# Shaping a minibinder against gamma-glutamylcyclotransferase

The target, a gamma-glutamylcyclotransferase from Hyphomicrobiales: MDAGLIAWFGYGSLVNRATIGWAYEGAWPARLSGWRRHWRPRPDMPGFPAALLTVSADPEAGCDGLLVLDRVENLPALDRREGRYHRRLVDRAALSGVEVLPATCPVYVYEAMDHLPVHRDPPRILRSYLDVVMKGFLDEHGPDGLERFLQETFRFDMPIHEDRAAPVYPRHVPASAEERDLFDRLTASIQVE

The starting design, a 63-residue minibinder: SDDDEELEEFLEQIGIALAEAANYYRKKGDDEATRFLQEILTALLDYMEEKGFYDFVSRFYPH

Here is the predicted structure of the unmutated complex.
Amino acid sequence: MDAGLIAWFGYGSLVNRATIGWAYEGAWPARLSGWRRHWRPRPDMPGFPAALLTVSADPEAGCDGLLVLDRVENLPALDRREGRYHRRLVDRAALSGVEVLPATCPVYVYEAMDHLPVHRDPPRILRSYLDVVMKGFLDEHGPDGLERFLQETFRFDMPIHEDRAAPVYPRHVPASAEERDLFDRLTASIQVE
Amino acid sequence: SDDDEELEEFLEQIGIALAEAANYYRKKGDDEATRFLQEILTALLDYMEEKGFYDFVSRFYPH
Repeated sequence: MDAGLIAWFGYGSLVNRATIGWAYEGAWPARLSGWRRHWRPRPDMPGFPAALLTVSADPEAGCDGLLVLDRVENLPALDRREGRYHRRLVDRAALSGVEVLPATCPVYVYEAMDHLPVHRDPPRILRSYLDVVMKGFLDEHGPDGLERFLQETFRFDMPIHEDRAAPVYPRHVPASAEERDLFDRLTASIQVE
Repeated sequence: SDDDEELEEFLEQIGIALAEAANYYRKKGDDEATRFLQEILTALLDYMEEKGFYDFVSRFYPH
């Protein structure tokens, strides 16, 4: 009965359901323990020195995200989207809300490959990418959860590249003017110190 | 197909050149050239995604 089902945990752009380009079975806000979310230089990206979000195993950490129940047939599409990430098996006990999943459904998270070359220039967070992520956290976890995203994510000291007028991030999803003002205010407050 | 593989390789070379040129002019402070090159790159990546050329496009997706 469960043979065709898997789950995965999104913690960056995949928290924004609008970026998921296929039909999945269900999605819920959730929290993953034992994994630390952080910025790092984007591996293998030509030209612009973009940053990306990833996770690393850290037993003292946790991060909010989106738990998605999906079909095994969609794994190739997800793997292609995550073409510079390793698919990692997650301990089901590490997830809040895991009881919504079938009992033996495996759960995955994607961790960025760390052996690929990175751009030699200092990394920058793309505003077009950050908007997508922050809108996802606002929609799934509310204003308090959006603030937790900012507080929990390590290496948020990287400067932001202001690219809303000509988005570099290909999965850019529009946010309202009010949402953009909120996002700007919140990110400015964490980058002051 | 071989035709799609040749197209994919050609478009990857163009995409790399566009990305590098856009960064070069951004560093020089030429906002007009930067914006133009980024718009072309975005259009190229959109086309490549529609064609199923996901490997190159995924290099621009910060997850």

The site was built largely from loops. The binder's first helix lay against target P46, G47 and F48, and its second ran along target A166 to R171. Its tail passed target R42 and R84, placing the terminal H63 among target Y11, L14, E82 and Y85.

Every structure and binding change here was predicted by computation, and none was observed in an experiment. Each step mutated the best design so far, which we call the parent sequence.

## Step 1: F60L

F60L was predicted to be tolerated, scoring about level with the parent sequence. In the binder's tail, phenylalanine had rested against target M45 and P46. The smaller leucine gave up that packing, while its backbone hydrogen-bonded to target R42. Gains and losses may have balanced, and the mutation was not kept.

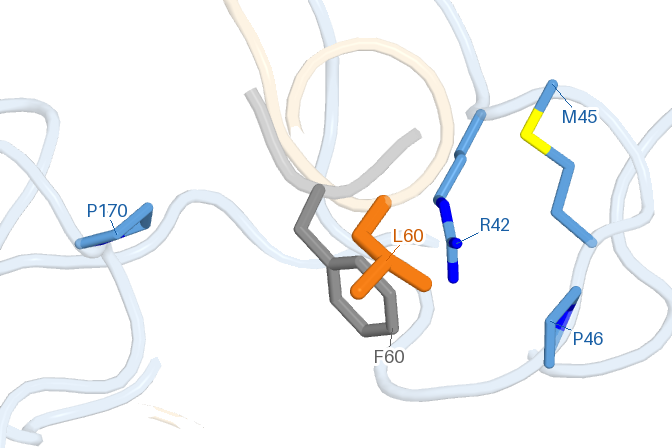
F60L beside target R42, M45 and P46, with the old side chain gray, the new one orange and target residues blue. Each close-up shows one of several predicted models, with close polar atoms joined by dashes; the description keeps to bonds found in a majority of the models.

## Step 2: N23E+R59A+P62G

N23E+R59A+P62G scored below the parent sequence. Binder N23 had hydrogen-bonded to the backbone of target G47, binder R59 to that of target D44, and binder P62 had nestled against target L52, Y129 and Y169. The variant could not be placed reliably, and no single mutation could be blamed.

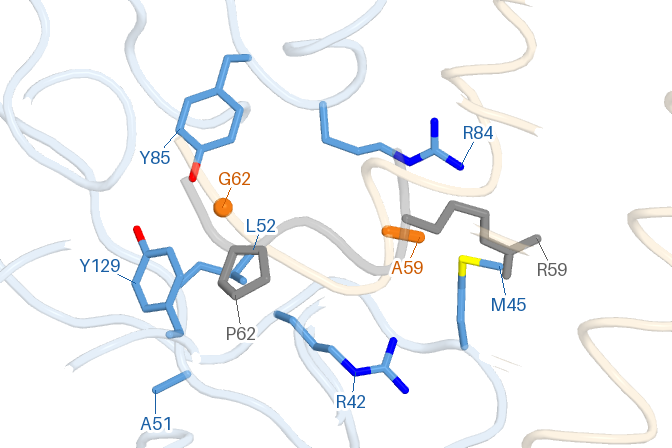
P62G and R59A with target R42, L52, R84 and Y129.

## Step 3: R26E

With R26E, predicted affinity was lower. This first-helix arginine had leaned on target F48 and H161. A shorter, negative side chain may have suited those rings less well, although the new binding arrangement was too uncertain to tell.

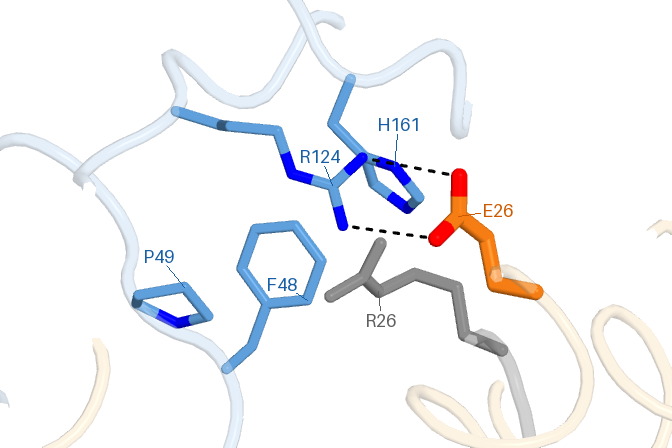
R26E near target F48, R124 and H161.

## Step 4: Q38N+Y54R

The predicted effect of Q38N+Y54R was negative. Binder Q38 had touched target V168, and binder Y54 had lain against target R80. Shortening the first or bringing positive charge toward R80 could have hurt, but no dependable structure emerged to support either idea.

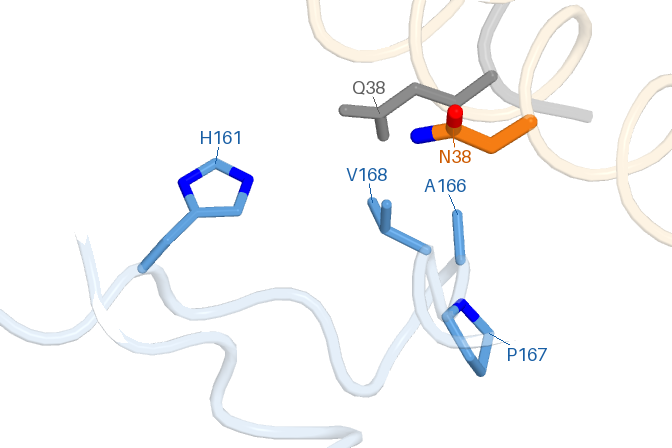
Q38N alongside target A166, P167 and V168.

## Step 5: E20P+E49H+P62Q

E20P+E49H+P62Q was predicted to be damaging. Binder E20 had only grazed target G47, but proline tends to disrupt helices. The other mutations removed the charge paired with target R171 and the ring seated against target L52, Y129 and Y169. With the variant's placement unresolved, all three remained suspects.

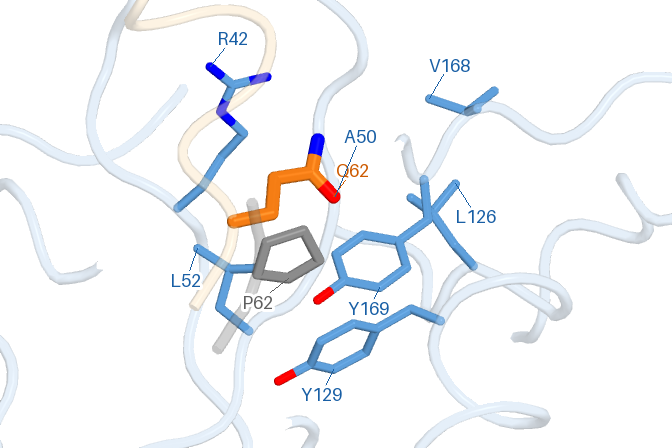
P62Q among target L52, Y129 and Y169.

## Step 6: R59L+Y61F

R59L+Y61F left predicted affinity essentially unchanged. Leucine lost arginine's hydrogen bond to the backbone of target D44 and settled against target M45. Phenylalanine preserved the packing against target P170 and R171, suggesting that the tyrosine hydroxyl was dispensable. The starting design remained the parent sequence.

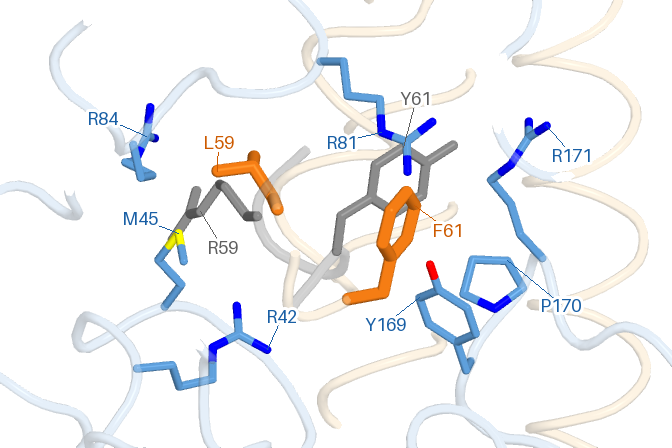
R59L and Y61F with target M45, R84, P170 and R171.

## Step 7: T42N

T42N scored above the parent sequence. On the binder's second helix, threonine had scarcely reached target P167, whereas asparagine hydrogen-bonded to its backbone. The amide's longer reach probably let it meet that carbonyl. Binder H63 also gained contact with target Y110, and T42N was carried forward.

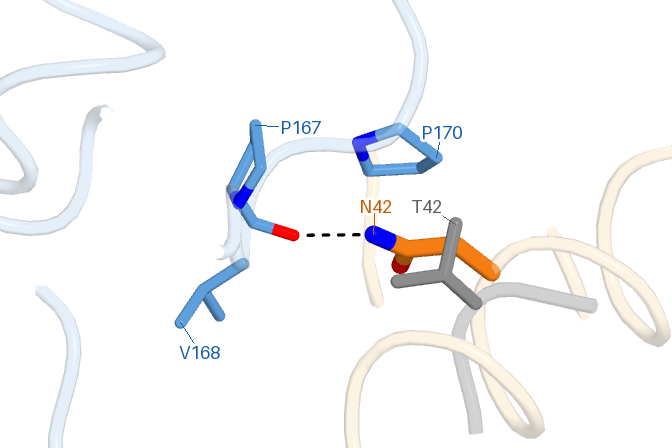
T42N next to target P167, V168 and P170.

## Step 8: E20Y+F60Y

The predicted effect of E20Y+F60Y was roughly neutral. Binder position 20 traded a hydrogen bond to the backbone of target G47 for packing against target P46, while binder Y60 still covered target M45 and P46. Salt bridges to target R84 and R171 disappeared, perhaps offsetting the new contacts. Neither mutation was retained.

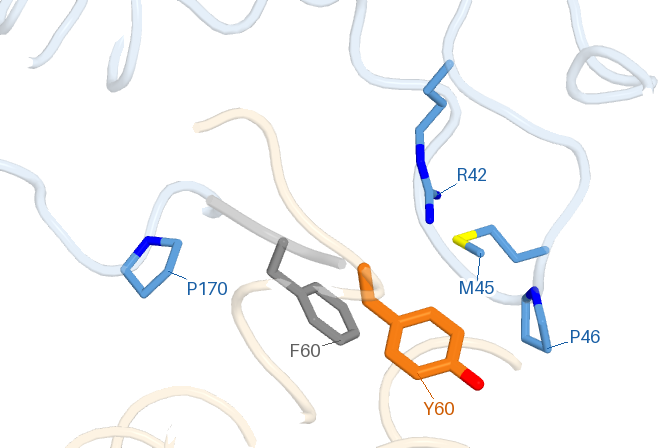
F60Y beside target R42, M45, P46 and P170.

## Step 9: R59P

Predicted affinity was lower with R59P. Proline touched target M45 and R84, but the hydrogen bonds to target R42 and D44 were gone. Farther along, binder F60 lost target P46, and binder H63 lost its backbone bond to target Y85. The rigid ring may have shifted the surrounding tail.

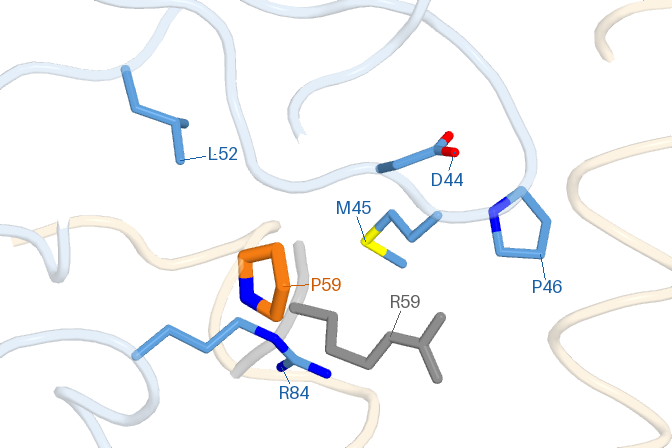
R59P with target D44, M45, P46 and R84.

## Step 10: R59D

R59D scored about the same as the parent sequence. Aspartate replaced a close approach of two positive charges with a salt bridge to target R84. However, binder D55 lost its own bridge to that arginine, so one pairing may simply have replaced another. The parent sequence stood.

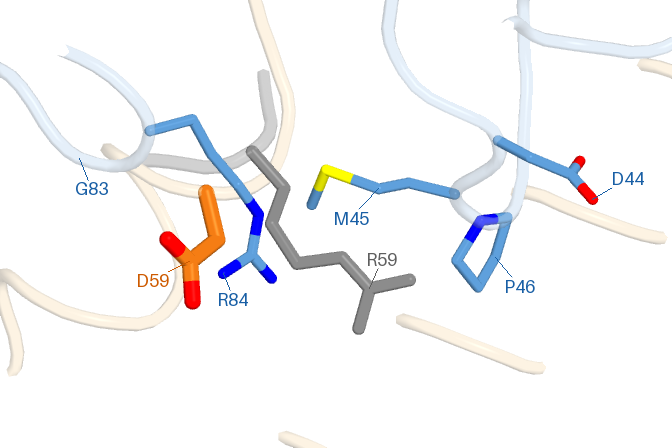
R59D near target D44, M45 and R84.

## Step 11: R59P+P62G

R59P+P62G scored far above the parent sequence. This time binder P59 kept the backbone hydrogen bond to target R42 while resting against target D44, M45 and R84. Binder G62 surrendered proline's packing but held its backbone bond to target S13, and binder H63 gained hydrogen bonds to target Y11 and S13.

Recall that R59P alone had scored below this same parent sequence, so adding P62G made the difference in this setting. Glycine's flexibility plausibly let the tail accommodate the new proline and seat its histidine. Both mutations were carried forward.

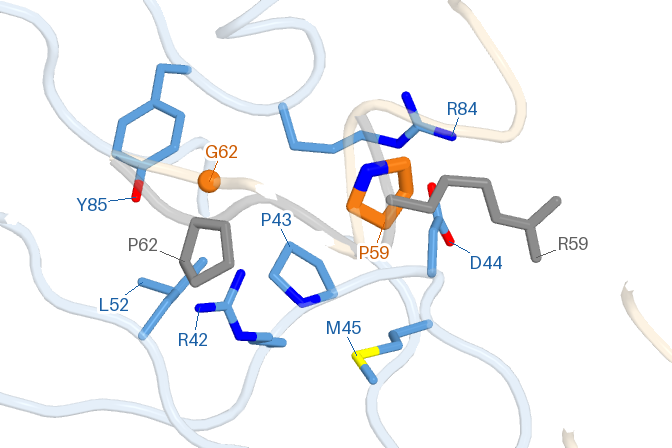
R59P and P62G amid target R42, D44, M45, L52 and R84.

## Step 12: D3E+L45V+Y61M

D3E+L45V+Y61M was predicted to be severely damaging. Binder position 3 made no lasting contact either way, and binder V45 still touched target P170. Methionine stayed against target P170 and R171, but its backbone bond moved from target R42 to Y169. The tail also lost bonds to target R84, though this step could not separate the causes.

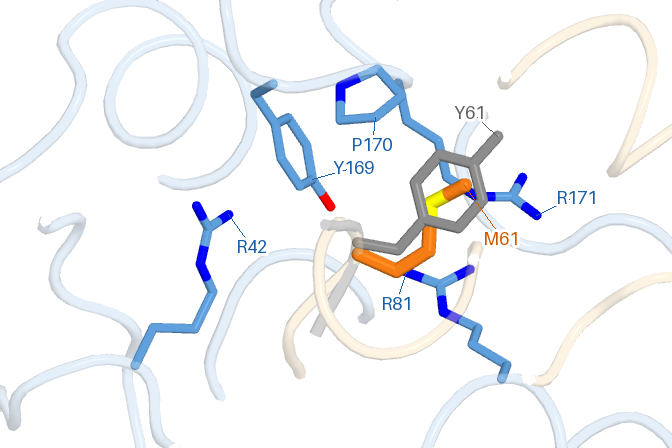
Y61M with target R42, Y169, P170 and R171.

## Step 13: R26W+L45A+F60Y

For R26W+L45A+F60Y, predicted affinity was much lower. Binder R26 had contacted target F48, while binder L45 and F60 had shared target P170. The variant had no trustworthy placement. F60Y had been tolerated in step 8, which cast suspicion on the other two, although the surrounding sequence differed.

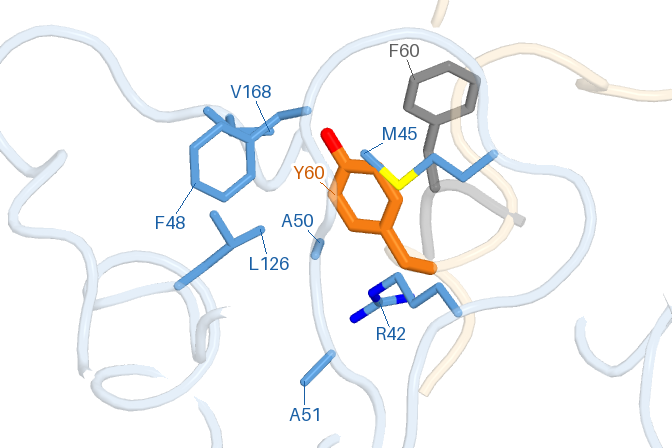
F60Y, with the variant overlaid on the earlier design's pose, near target R42, M45 and F48.

## Step 14: Y61F+G62F

Y61F+G62F scored far below the parent sequence. Binder F61 kept its packing partners, and binder F62 added contacts with target A50, L52, Y129 and Y169. Yet binder D55, F56 and P59 lost interactions with target R84, P46 and R42, respectively. Since Y61F had been tolerated in step 6, lost flexibility or added bulk at position 62 seemed the likelier cause.

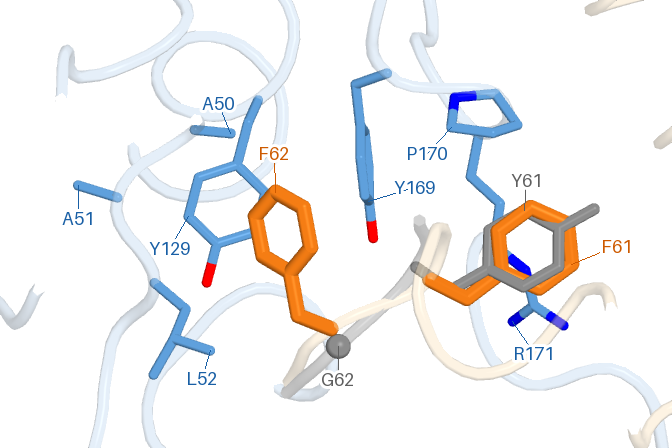
G62F and Y61F among target L52, Y129, Y169 and P170.

## Step 15: L45V

The predicted effect of L45V alone was strongly negative. Both side chains touched target P170, so that contact did not explain the drop. Elsewhere, binder Q38 lost target P167, and binder D55 lost its bonds to target R84. Valine, shorter and less suited to helices, may have altered how the binder sat. This mutation could have been enough to account for step 12.

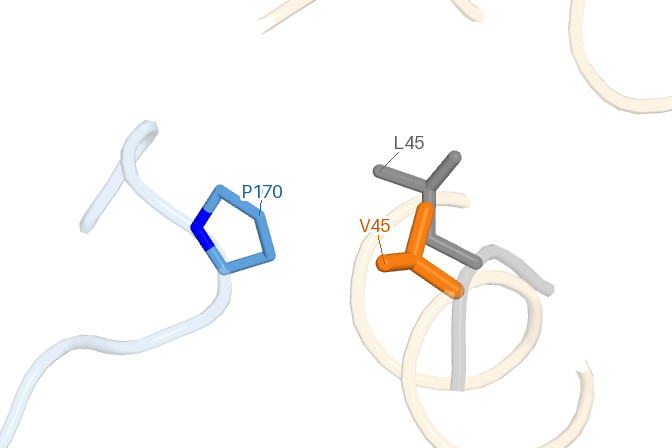
L45V beside target P170.

## Step 16: N23Q+K27E+D46L

N23Q+K27E+D46L was predicted to be advantageous. Binder Q23 lay against target G47 and F48, as asparagine had. Binder position 27 exchanged a salt bridge with target D121 for a meeting of like charges, and binder L46 only brushed target P170, where aspartate had made no stable contact. These contacts did not explain the gain. All three mutations were kept, with none individually credited.

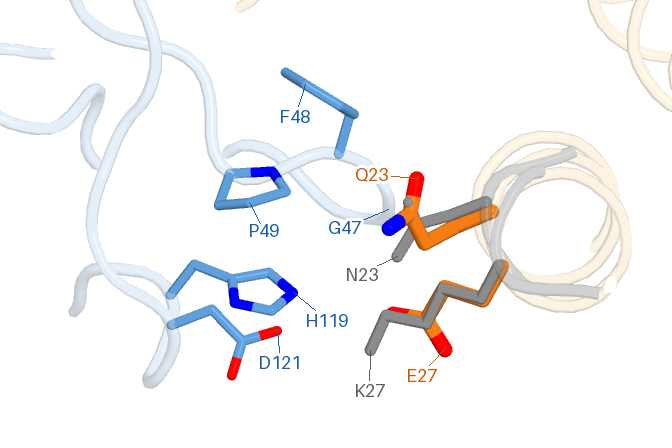
N23Q and K27E near target G47, F48 and D121.

## The resulting design

The best design overall carried N23Q+K27E+T42N+D46L+R59P+P62G, and its predicted affinity was far higher than at the start. Its interface was modelled with confidence.

Its sequence: SDDDEELEEFLEQIGIALAEAAQYYREKGDDEATRFLQEILNALLLYMEEKGFYDFVSPFYGH

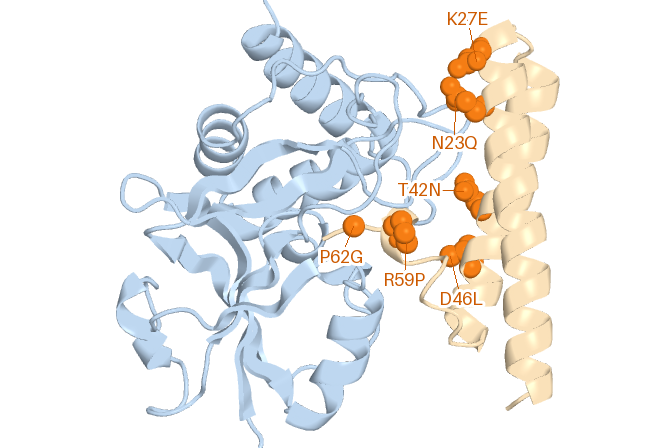
The whole final complex, with the target pale blue, the binder pale orange and side chains that differ from the start as orange spheres.

## What this target wanted from a binder

Above all, the predictions favored a well-seated tail. Proline at binder position 59 paired with glycine at 62, the backbone of 59 to 61 bonded to target R42, and binder H63 hydrogen-bonded to target S13, E82, Y85 and Y129. Aromatic rings at binder 56, 60 and 61 covered target M45, P46 and P170, though leucine was tolerated at 60. Acidic binder residues D55 and E49 met target R84 and R171, but some variants lost those bridges with little predicted cost.

On the binder's helices, the predictions favored asparagine at 42 to reach the backbone of target P167, leucine at 45 against target P170, and arginine over glutamate at 26 beside target F48.

They argued against shrinking binder L45, against prolines at both 59 and 62, and probably against a bulky ring at 62, where extra local packing came with losses along the rest of the tail.